# Fitting a helical minibinder to a DUF3604 protein

The surface we are covering is a stretch of beta strands and neighbouring loops, where aromatic and aliphatic side chains lie among charged ones, many of them arginines. It belongs to a DUF3604 domain-containing protein from Gammaproteobacteria, and our sequence may represent just one domain. Against it sits a 76-residue minibinder with two helices.

Here is the target: MRLFAGYDYPEEIFERSDFATLAYSQGVPMGGDLSLESSRSPTFLAQASRDAHSAGLQRMQIIRGWVEEGELKEAIFDIACDNGSPDPSTHRCADNGAQIDVTSCEIPSGYGQTQFDVSWTDPDFDPNRRAFYYARVLENPTCRWSTWEANRQGKEVRDGLPLTILERAWSSPIWVKPQ

And here is the starting binder: GLLELFEDEDDFDKAFKLFLLYMLAKEDYEDYLERAEREGETEEERREREEAEREYERAKRALAAFFEEYERRRNQ

The two are predicted to dock like this:
Amino acid sequence: MRLFAGYDYPEEIFERSDFATLAYSQGVPMGGDLSLESSRSPTFLAQASRDAHSAGLQRMQIIRGWVEEGELKEAIFDIACDNGSPDPSTHRCADNGAQIDVTSCEIPSGYGQTQFDVSWTDPDFDPNRRAFYYARVLENPTCRWSTWEANRQGKEVRDGLPLTILERAWSSPIWVKPQ
Amino acid sequence: GLLELFEDEDDFDKAFKLFLLYMLAKEDYEDYLERAEREGETEEERREREEAEREYERAKRALAAFFEEYERRRNQ
Repeated sequence: MRLFAGYDYPEEIFERSDFATLAYSQGVPMGGDLSLESSRSPTFLAQASRDAHSAGLQRMQIIRGWVEEGELKEAIFDIACDNGSPDPSTHRCADNGAQIDVTSCEIPSGYGQTQFDVSWTDPDFDPNRRAFYYARVLENPTCRWSTWEANRQGKEVRDGLPLTILERAWSSPIWVKPQ
Repeated sequence: GLLELFEDEDDFDKAFKLFLLYMLAKEDYEDYLERAEREGETEEERREREEAEREYERAKRALAAFFEEYERRRNQ
């Protein structure tokens, strides 16, 4: 998972062989600071790649955090789905048909994305607001370790334990400072 | 860059730890919420979800307090 924020990125930046050079030279990477010098909204570049030994990618989000009157506020932006459009009330994508057989725990082929590359701008950007942004990506369901272990031992999973999990990865934040 | 926002190396380290704790608490709580919405929950699971919510709220307050203190020091 990689996240950048900056200005004036080329329209087809993800297709460029010099992507990383441009992303680092025209912006800041995750964990970095972006100081706003104008009222222009920055562009965020988010990338996620499938782990070769895990499930395909289901969805990707950017989260903006900021403080108002001593309280941390959060907004979730659904920026990529493997299937359909995101539901803004649940922040979920349409069912992509990915299922895991909990008796074998084999990851099915042909489900989910191998890569998400998204250019995104905050639709509610406020140049006077100190905020941080991070990205996360969720995989299709896989077996939990407890399910895997029970199968290897020829035992049943304990009652009440969930059998599956959506694995996640996230970026470190980008800190946006008003001018 | 990052050192400009956090003029003290201790502030950078503290911010990162607070962000990490907030992230982990948020994901733990959201996992409980998703399961409860999808499948319902037992009384035990409800108690676990409520504890996860308290940890998430505590982590949010800690991160918010850090942001406000940092901004206050920069404005002196």

Every structure and effect we discuss is computed, by predicting the complex and assessing its interface, and none is measured. A script picks the substitutions, and we compare each step with the baseline, the best design up to that point.

## Step 1. Positions 5 and 34

We begin with L to I at position 5 and E to W at position 34, and predicted binding is weaker. In the baseline, the binder's loop residue L5 rests against target D33 and W175, with a backbone hydrogen bond to D33. Binder E34, on helix 1, only grazes target R92 and R168. The variant cannot be placed reliably, so we cannot tell whether the reshaped loop side chain or the bulky tryptophan is responsible. We keep neither.

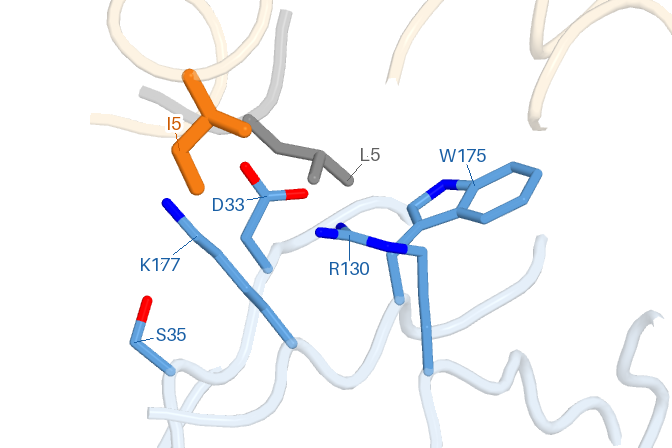
L to I at position 5, overlaid on the earlier pose near target D33 and W175, with the old side chain gray, the new one orange and target residues blue. Dashes in these pictures mark polar contacts in a single prediction; the discussion ignores those that don't recur across predictions.

## Step 2. Positions 26 and 67

With K to Y at position 26 and F to L at position 67, computed binding stays about level. On helix 1, binder K26 gives up a salt bridge to target E74, and the tyrosine instead packs against target R136 and hydrogen bonds to it. On helix 2, F67 reaches target V67, R130, F132 and W175, whereas leucine retains only V67. Binder E71 also settles against target R130. Gains and losses may cancel, and the baseline stands.

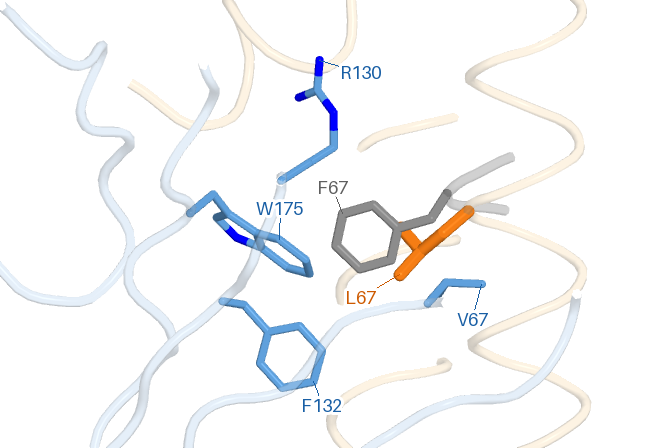
F to L at position 67, with target V67, R130, F132 and W175.

## Step 3. Position 63

Next comes L to F at position 63, which is expected to reduce affinity. The binder's L63 projects from helix 2 onto target F132. You might imagine two aromatic rings pairing well here, but no dependable pose emerges. Perhaps the larger, stiffer ring does not fit where leucine does. Leucine stays.

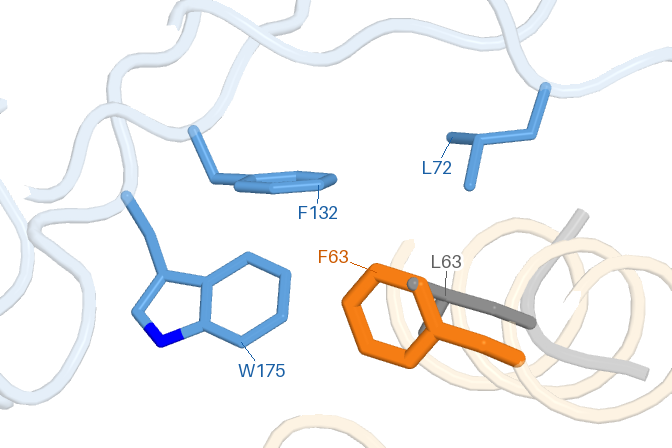
L to F at position 63, beside target L72, F132 and W175.

## Step 4. Position 30

When we try E to F at position 30, the modelled interface deteriorates. Binder E30, on helix 1, forms a salt bridge with target R136, and phenylalanine has no charge to offer in its place. The variant's placement is uncertain, so blaming the missing ion pair is an inference; added bulk could matter too. We retain the glutamate.

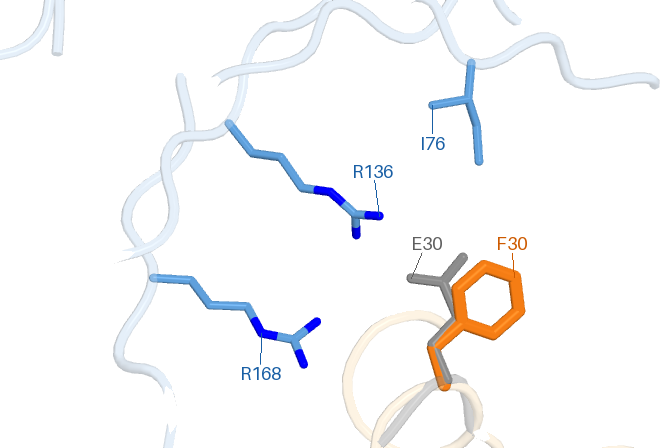
E to F at position 30, overlaid on the earlier pose near target I76, R136 and R168.

## Step 5. Positions 2 and 23

Now we pair L to Y at position 2 with M to F at position 23, and computed binding goes down. Binder L2, in the opening loop, touches target G32, while M23 on helix 1 lies against target Y134 and W170. Flexible methionine may adapt to those rings better than phenylalanine can. With both substitutions present and no trustworthy pose, though, we cannot assign the loss, and both are dropped.

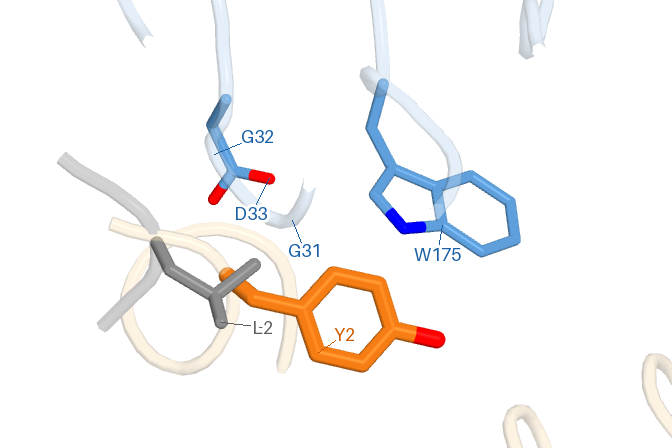
L to Y at position 2, near target G32, D33 and W175.

## Step 6. Position 74

Here the substitution is R to E at position 74, and the modelled interface improves. Near the end of helix 2, the binder's R74 sits close to target R130 and K177, positive against positive. Glutamate turns that likely repulsion into a salt bridge with R130. Binder A15 also comes to rest on target W175, and binder Y70 on R130, suggesting a closer fit. This becomes our baseline.

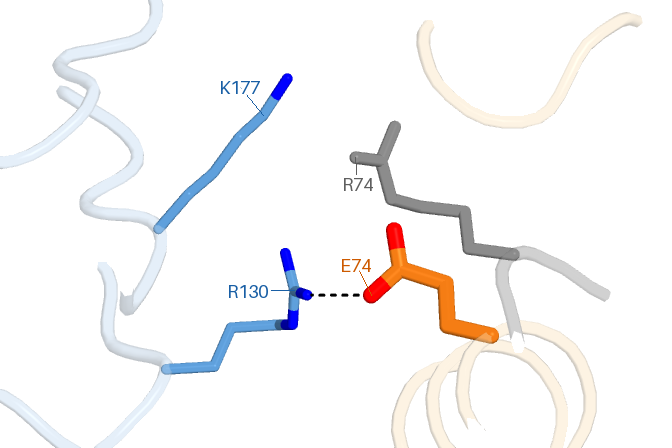
R to E at position 74, with target R130 and K177.

## Step 7. Positions 12 and 74

Combining F to M at position 12 with E to M at position 74 makes predicted binding much weaker. In the baseline, F12 on binder helix 1 leans on target D33, and binder E74 pairs with target R130. Neither methionine holds a lasting contact, and binder L24 loses touch with target W170. The lost packing, the lost charge or both could explain the drop, so we discard the pair without knowing which.

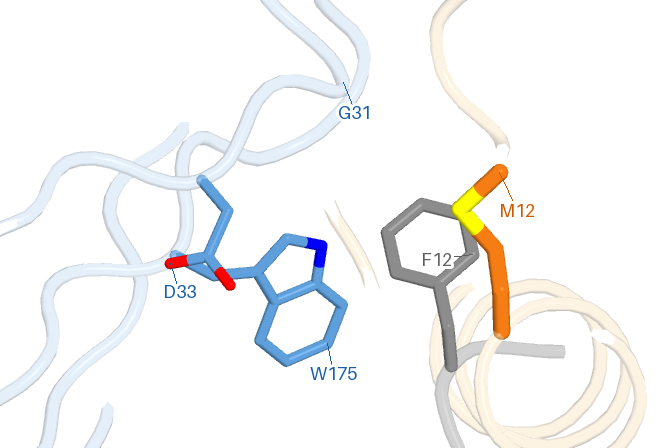
F to M at position 12, near target G31, D33 and W175.

## Step 8. Positions 23 and 67

We turn to M to P at position 23 with F to L at position 67, and computed binding goes down sharply. Proline keeps methionine's contact with target W170 but loses Y134. Leucine holds target V67, F132 and W175 but loses R130. Binder E34 gains a salt bridge to target R92, yet binder A15, Y22 and Y70 all lose packing.

Proline is the natural suspect: it cannot donate the backbone hydrogen bond a helix needs, and the same leucine appeared in step 2 without a net cost. Neither is tested alone, however. The baseline is unchanged.

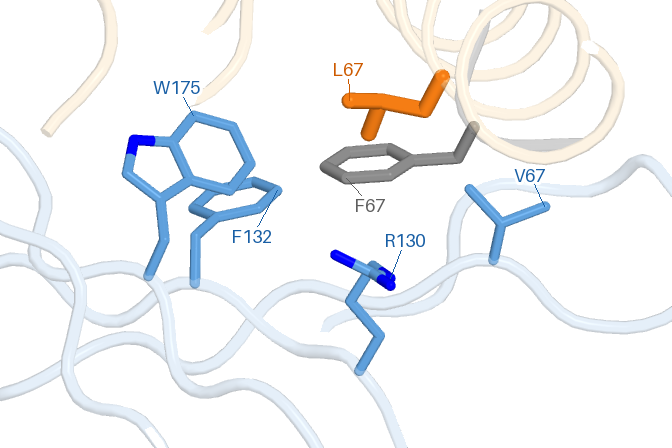
F to L at position 67, shown among target V67, R130, F132 and W175.

## Step 9. Positions 64 and 70

Together, A to Q at position 64 and Y to L at position 70 are expected to reduce affinity. Both lie on binder helix 2, where A64 nestles against target V67, E71 and L72, and Y70 lies on target R130. The variant adopts a different pose, in which neither new residue keeps a stable contact. Glutamine may be too large for alanine's niche, though this pair cannot prove it. We leave both behind.

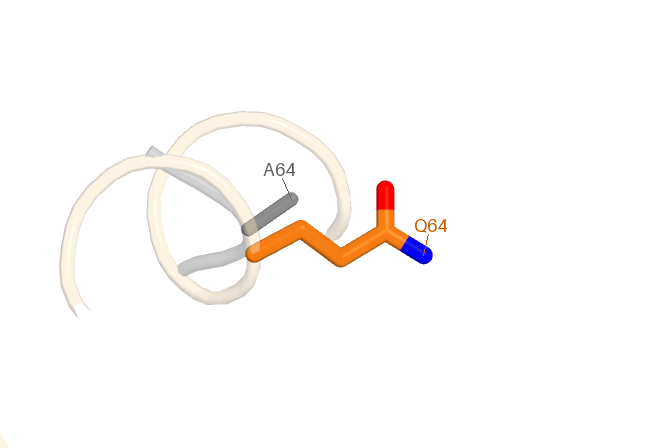
A to Q at position 64, with the old binder overlaid on the new pose and no target residue near enough to draw.

## Step 10. Position 71

With E to D at position 71, predicted binding is stronger. The binder's E71, on helix 2, has no persistent partner in the baseline. Aspartate, one methylene shorter, packs against target R130 and forms a salt bridge with it, while binder E74 gives up its own bridge to that arginine. The charge is the same, so the benefit probably comes from a better-placed carboxylate. We carry D71 forward.

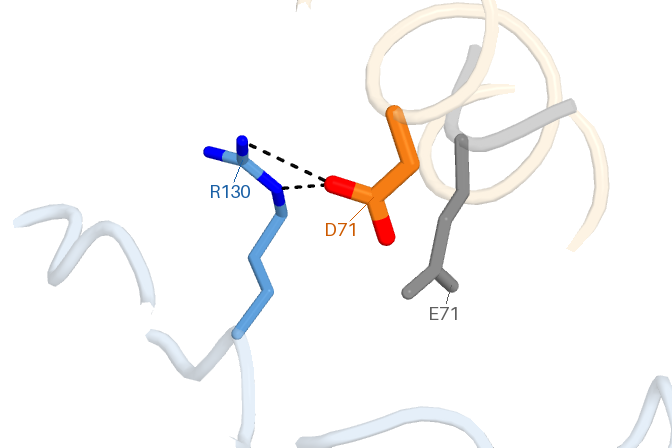
E to D at position 71, beside target R130.

## Step 11. Position 15

What about A to G at position 15? The modelled interface deteriorates markedly. Alanine's methyl group, on binder helix 1, packs against target W175, and glycine scarcely reaches that ring. Glycine also tends to destabilize helices, so this small deletion may cost both packing and structure. Alanine remains.

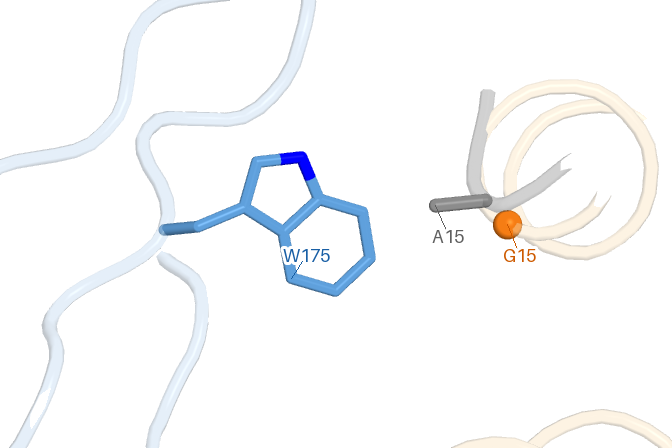
A to G at position 15, next to target W175.

## Step 12. Positions 22 and 63

For Y to H at position 22 plus L to F at position 63, computed binding goes down steeply. Binder Y22, on helix 1, packs against target L72, E74 and F132 and hydrogen bonds to that glutamate. Binder L63 shares the L72 and F132 surface. Histidine is shorter and more polar than tyrosine, so it may serve this patch poorly, but the prediction settles on no reliable pose. Since phenylalanine was already unfavorable alone in step 3, histidine's share is unclear. Neither is kept.

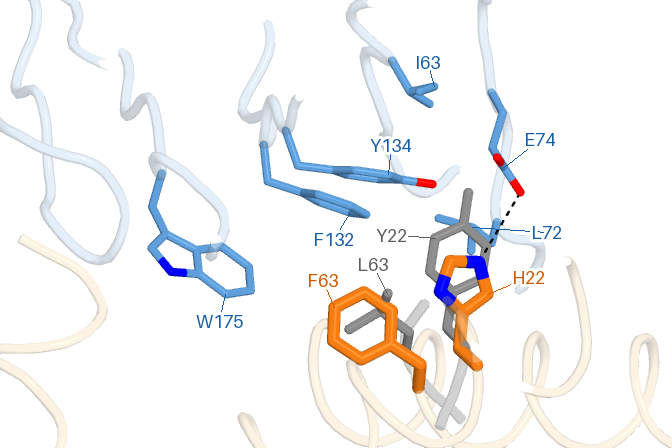
Y to H at position 22 and L to F at position 63, around target L72, E74, F132 and Y134.

## Step 13. Position 70

After Y to V at position 70, predicted binding is essentially unchanged. The binder's tyrosine packs on target R130, which valine only brushes, while binder E74 recovers its salt bridge to R130. That may compensate, or the ring may simply contribute little. We stay with the baseline and its tyrosine.

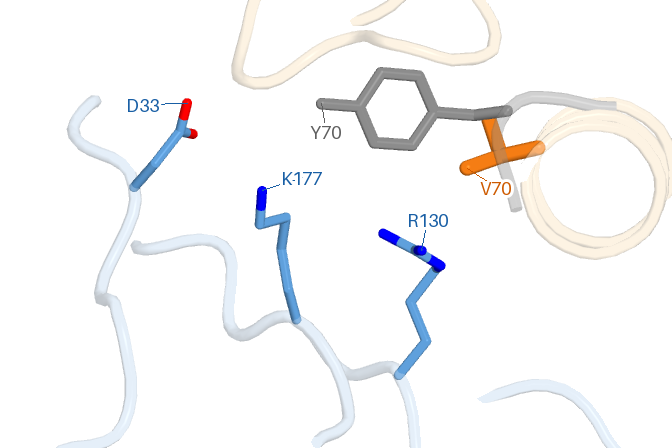
Y to V at position 70, near target D33, R130 and K177.

## Step 14. Position 19

The substitution F to L at position 19 is expected to reduce affinity greatly. From binder helix 1, F19 contacts target F132, Y134, P173 and W175. Leucine keeps all but Y134, and binder K26 picks up target I63. That modest change in contacts hardly explains so large a loss; plausibly, this aromatic patch needs the broad, flat face of a ring. We keep phenylalanine.

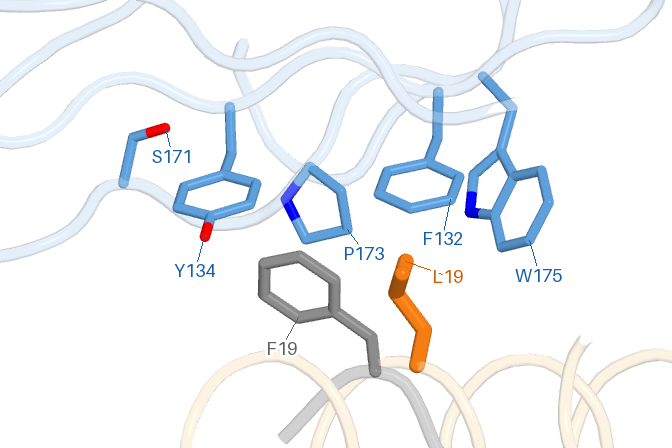
F to L at position 19, among target F132, Y134, P173 and W175.

## Step 15. Positions 31 and 35

We make D to Q at position 31 and R to A at position 35, both on helix 1, and computed binding goes up. In the baseline, binder D31 has a salt bridge to target R168. Glutamine trades it for packing on target I165 and R168 and a hydrogen bond to the backbone of L166. Binder R35 sits near the like-charged target R144; alanine removes that conflict and packs on target P162.

Nearby, binder E34 gains a salt bridge to target R59, and binder R38 packs on target T164 and hydrogen bonds to its backbone. The helix seems to settle onto this loop, though we cannot divide the credit. Both substitutions are kept.

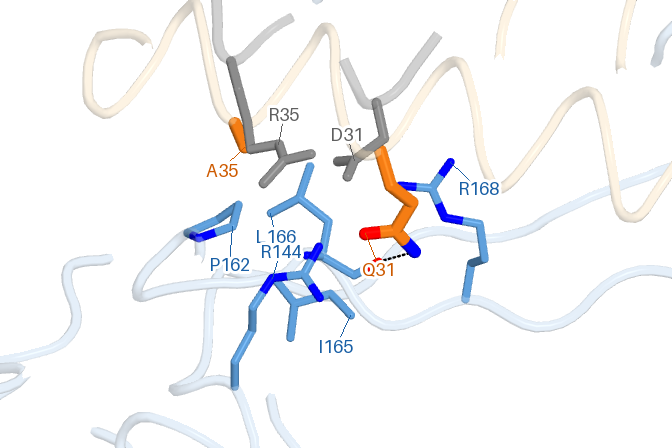
D to Q at position 31 and R to A at position 35, with target R144, P162, I165, L166 and R168.

## What this target asks of a binder

Step 15 gives us the best design overall, combining Q31, A35, D71 and E74. Its modelled interface is confidently placed, and predicted binding is far stronger than at the start.

Here is its sequence: GLLELFEDEDDFDKAFKLFLLYMLAKEDYEQYLEAAEREGETEEERREREEAEREYERAKRALAAFFEEYDRRENQ

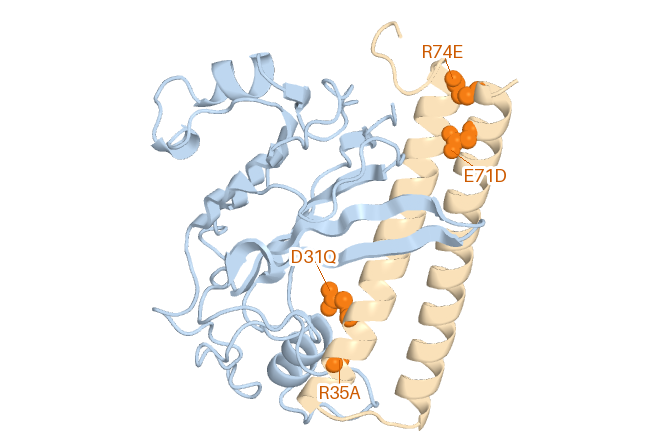
The whole final complex, with the target pale blue, the binder pale orange and side chains that differ from the start as orange spheres.

The predictions favor a closely fitted hydrophobic center over target F132, Y134 and W175: an aromatic ring at binder position 19, alanine at 15 and leucine at 63. Binder Y22, M23 and A64 also pack against the strands and look worth preserving, although they are only ever changed in pairs. Position 70, and possibly 67, can accept a smaller side chain.

Around that center, the predictions favor acids facing the target's arginines, with binder E30 at R136 and binder D71 and E74 near R130. Beside the target loop from P162 to L166, they prefer neutral glutamine at binder position 31 together with small alanine at 35. They argue against positive charges next to target R130 or R144, aromatic replacements at binder positions 30 and 63, trimming the side chains at 15 or 19, and probably proline within helix 1.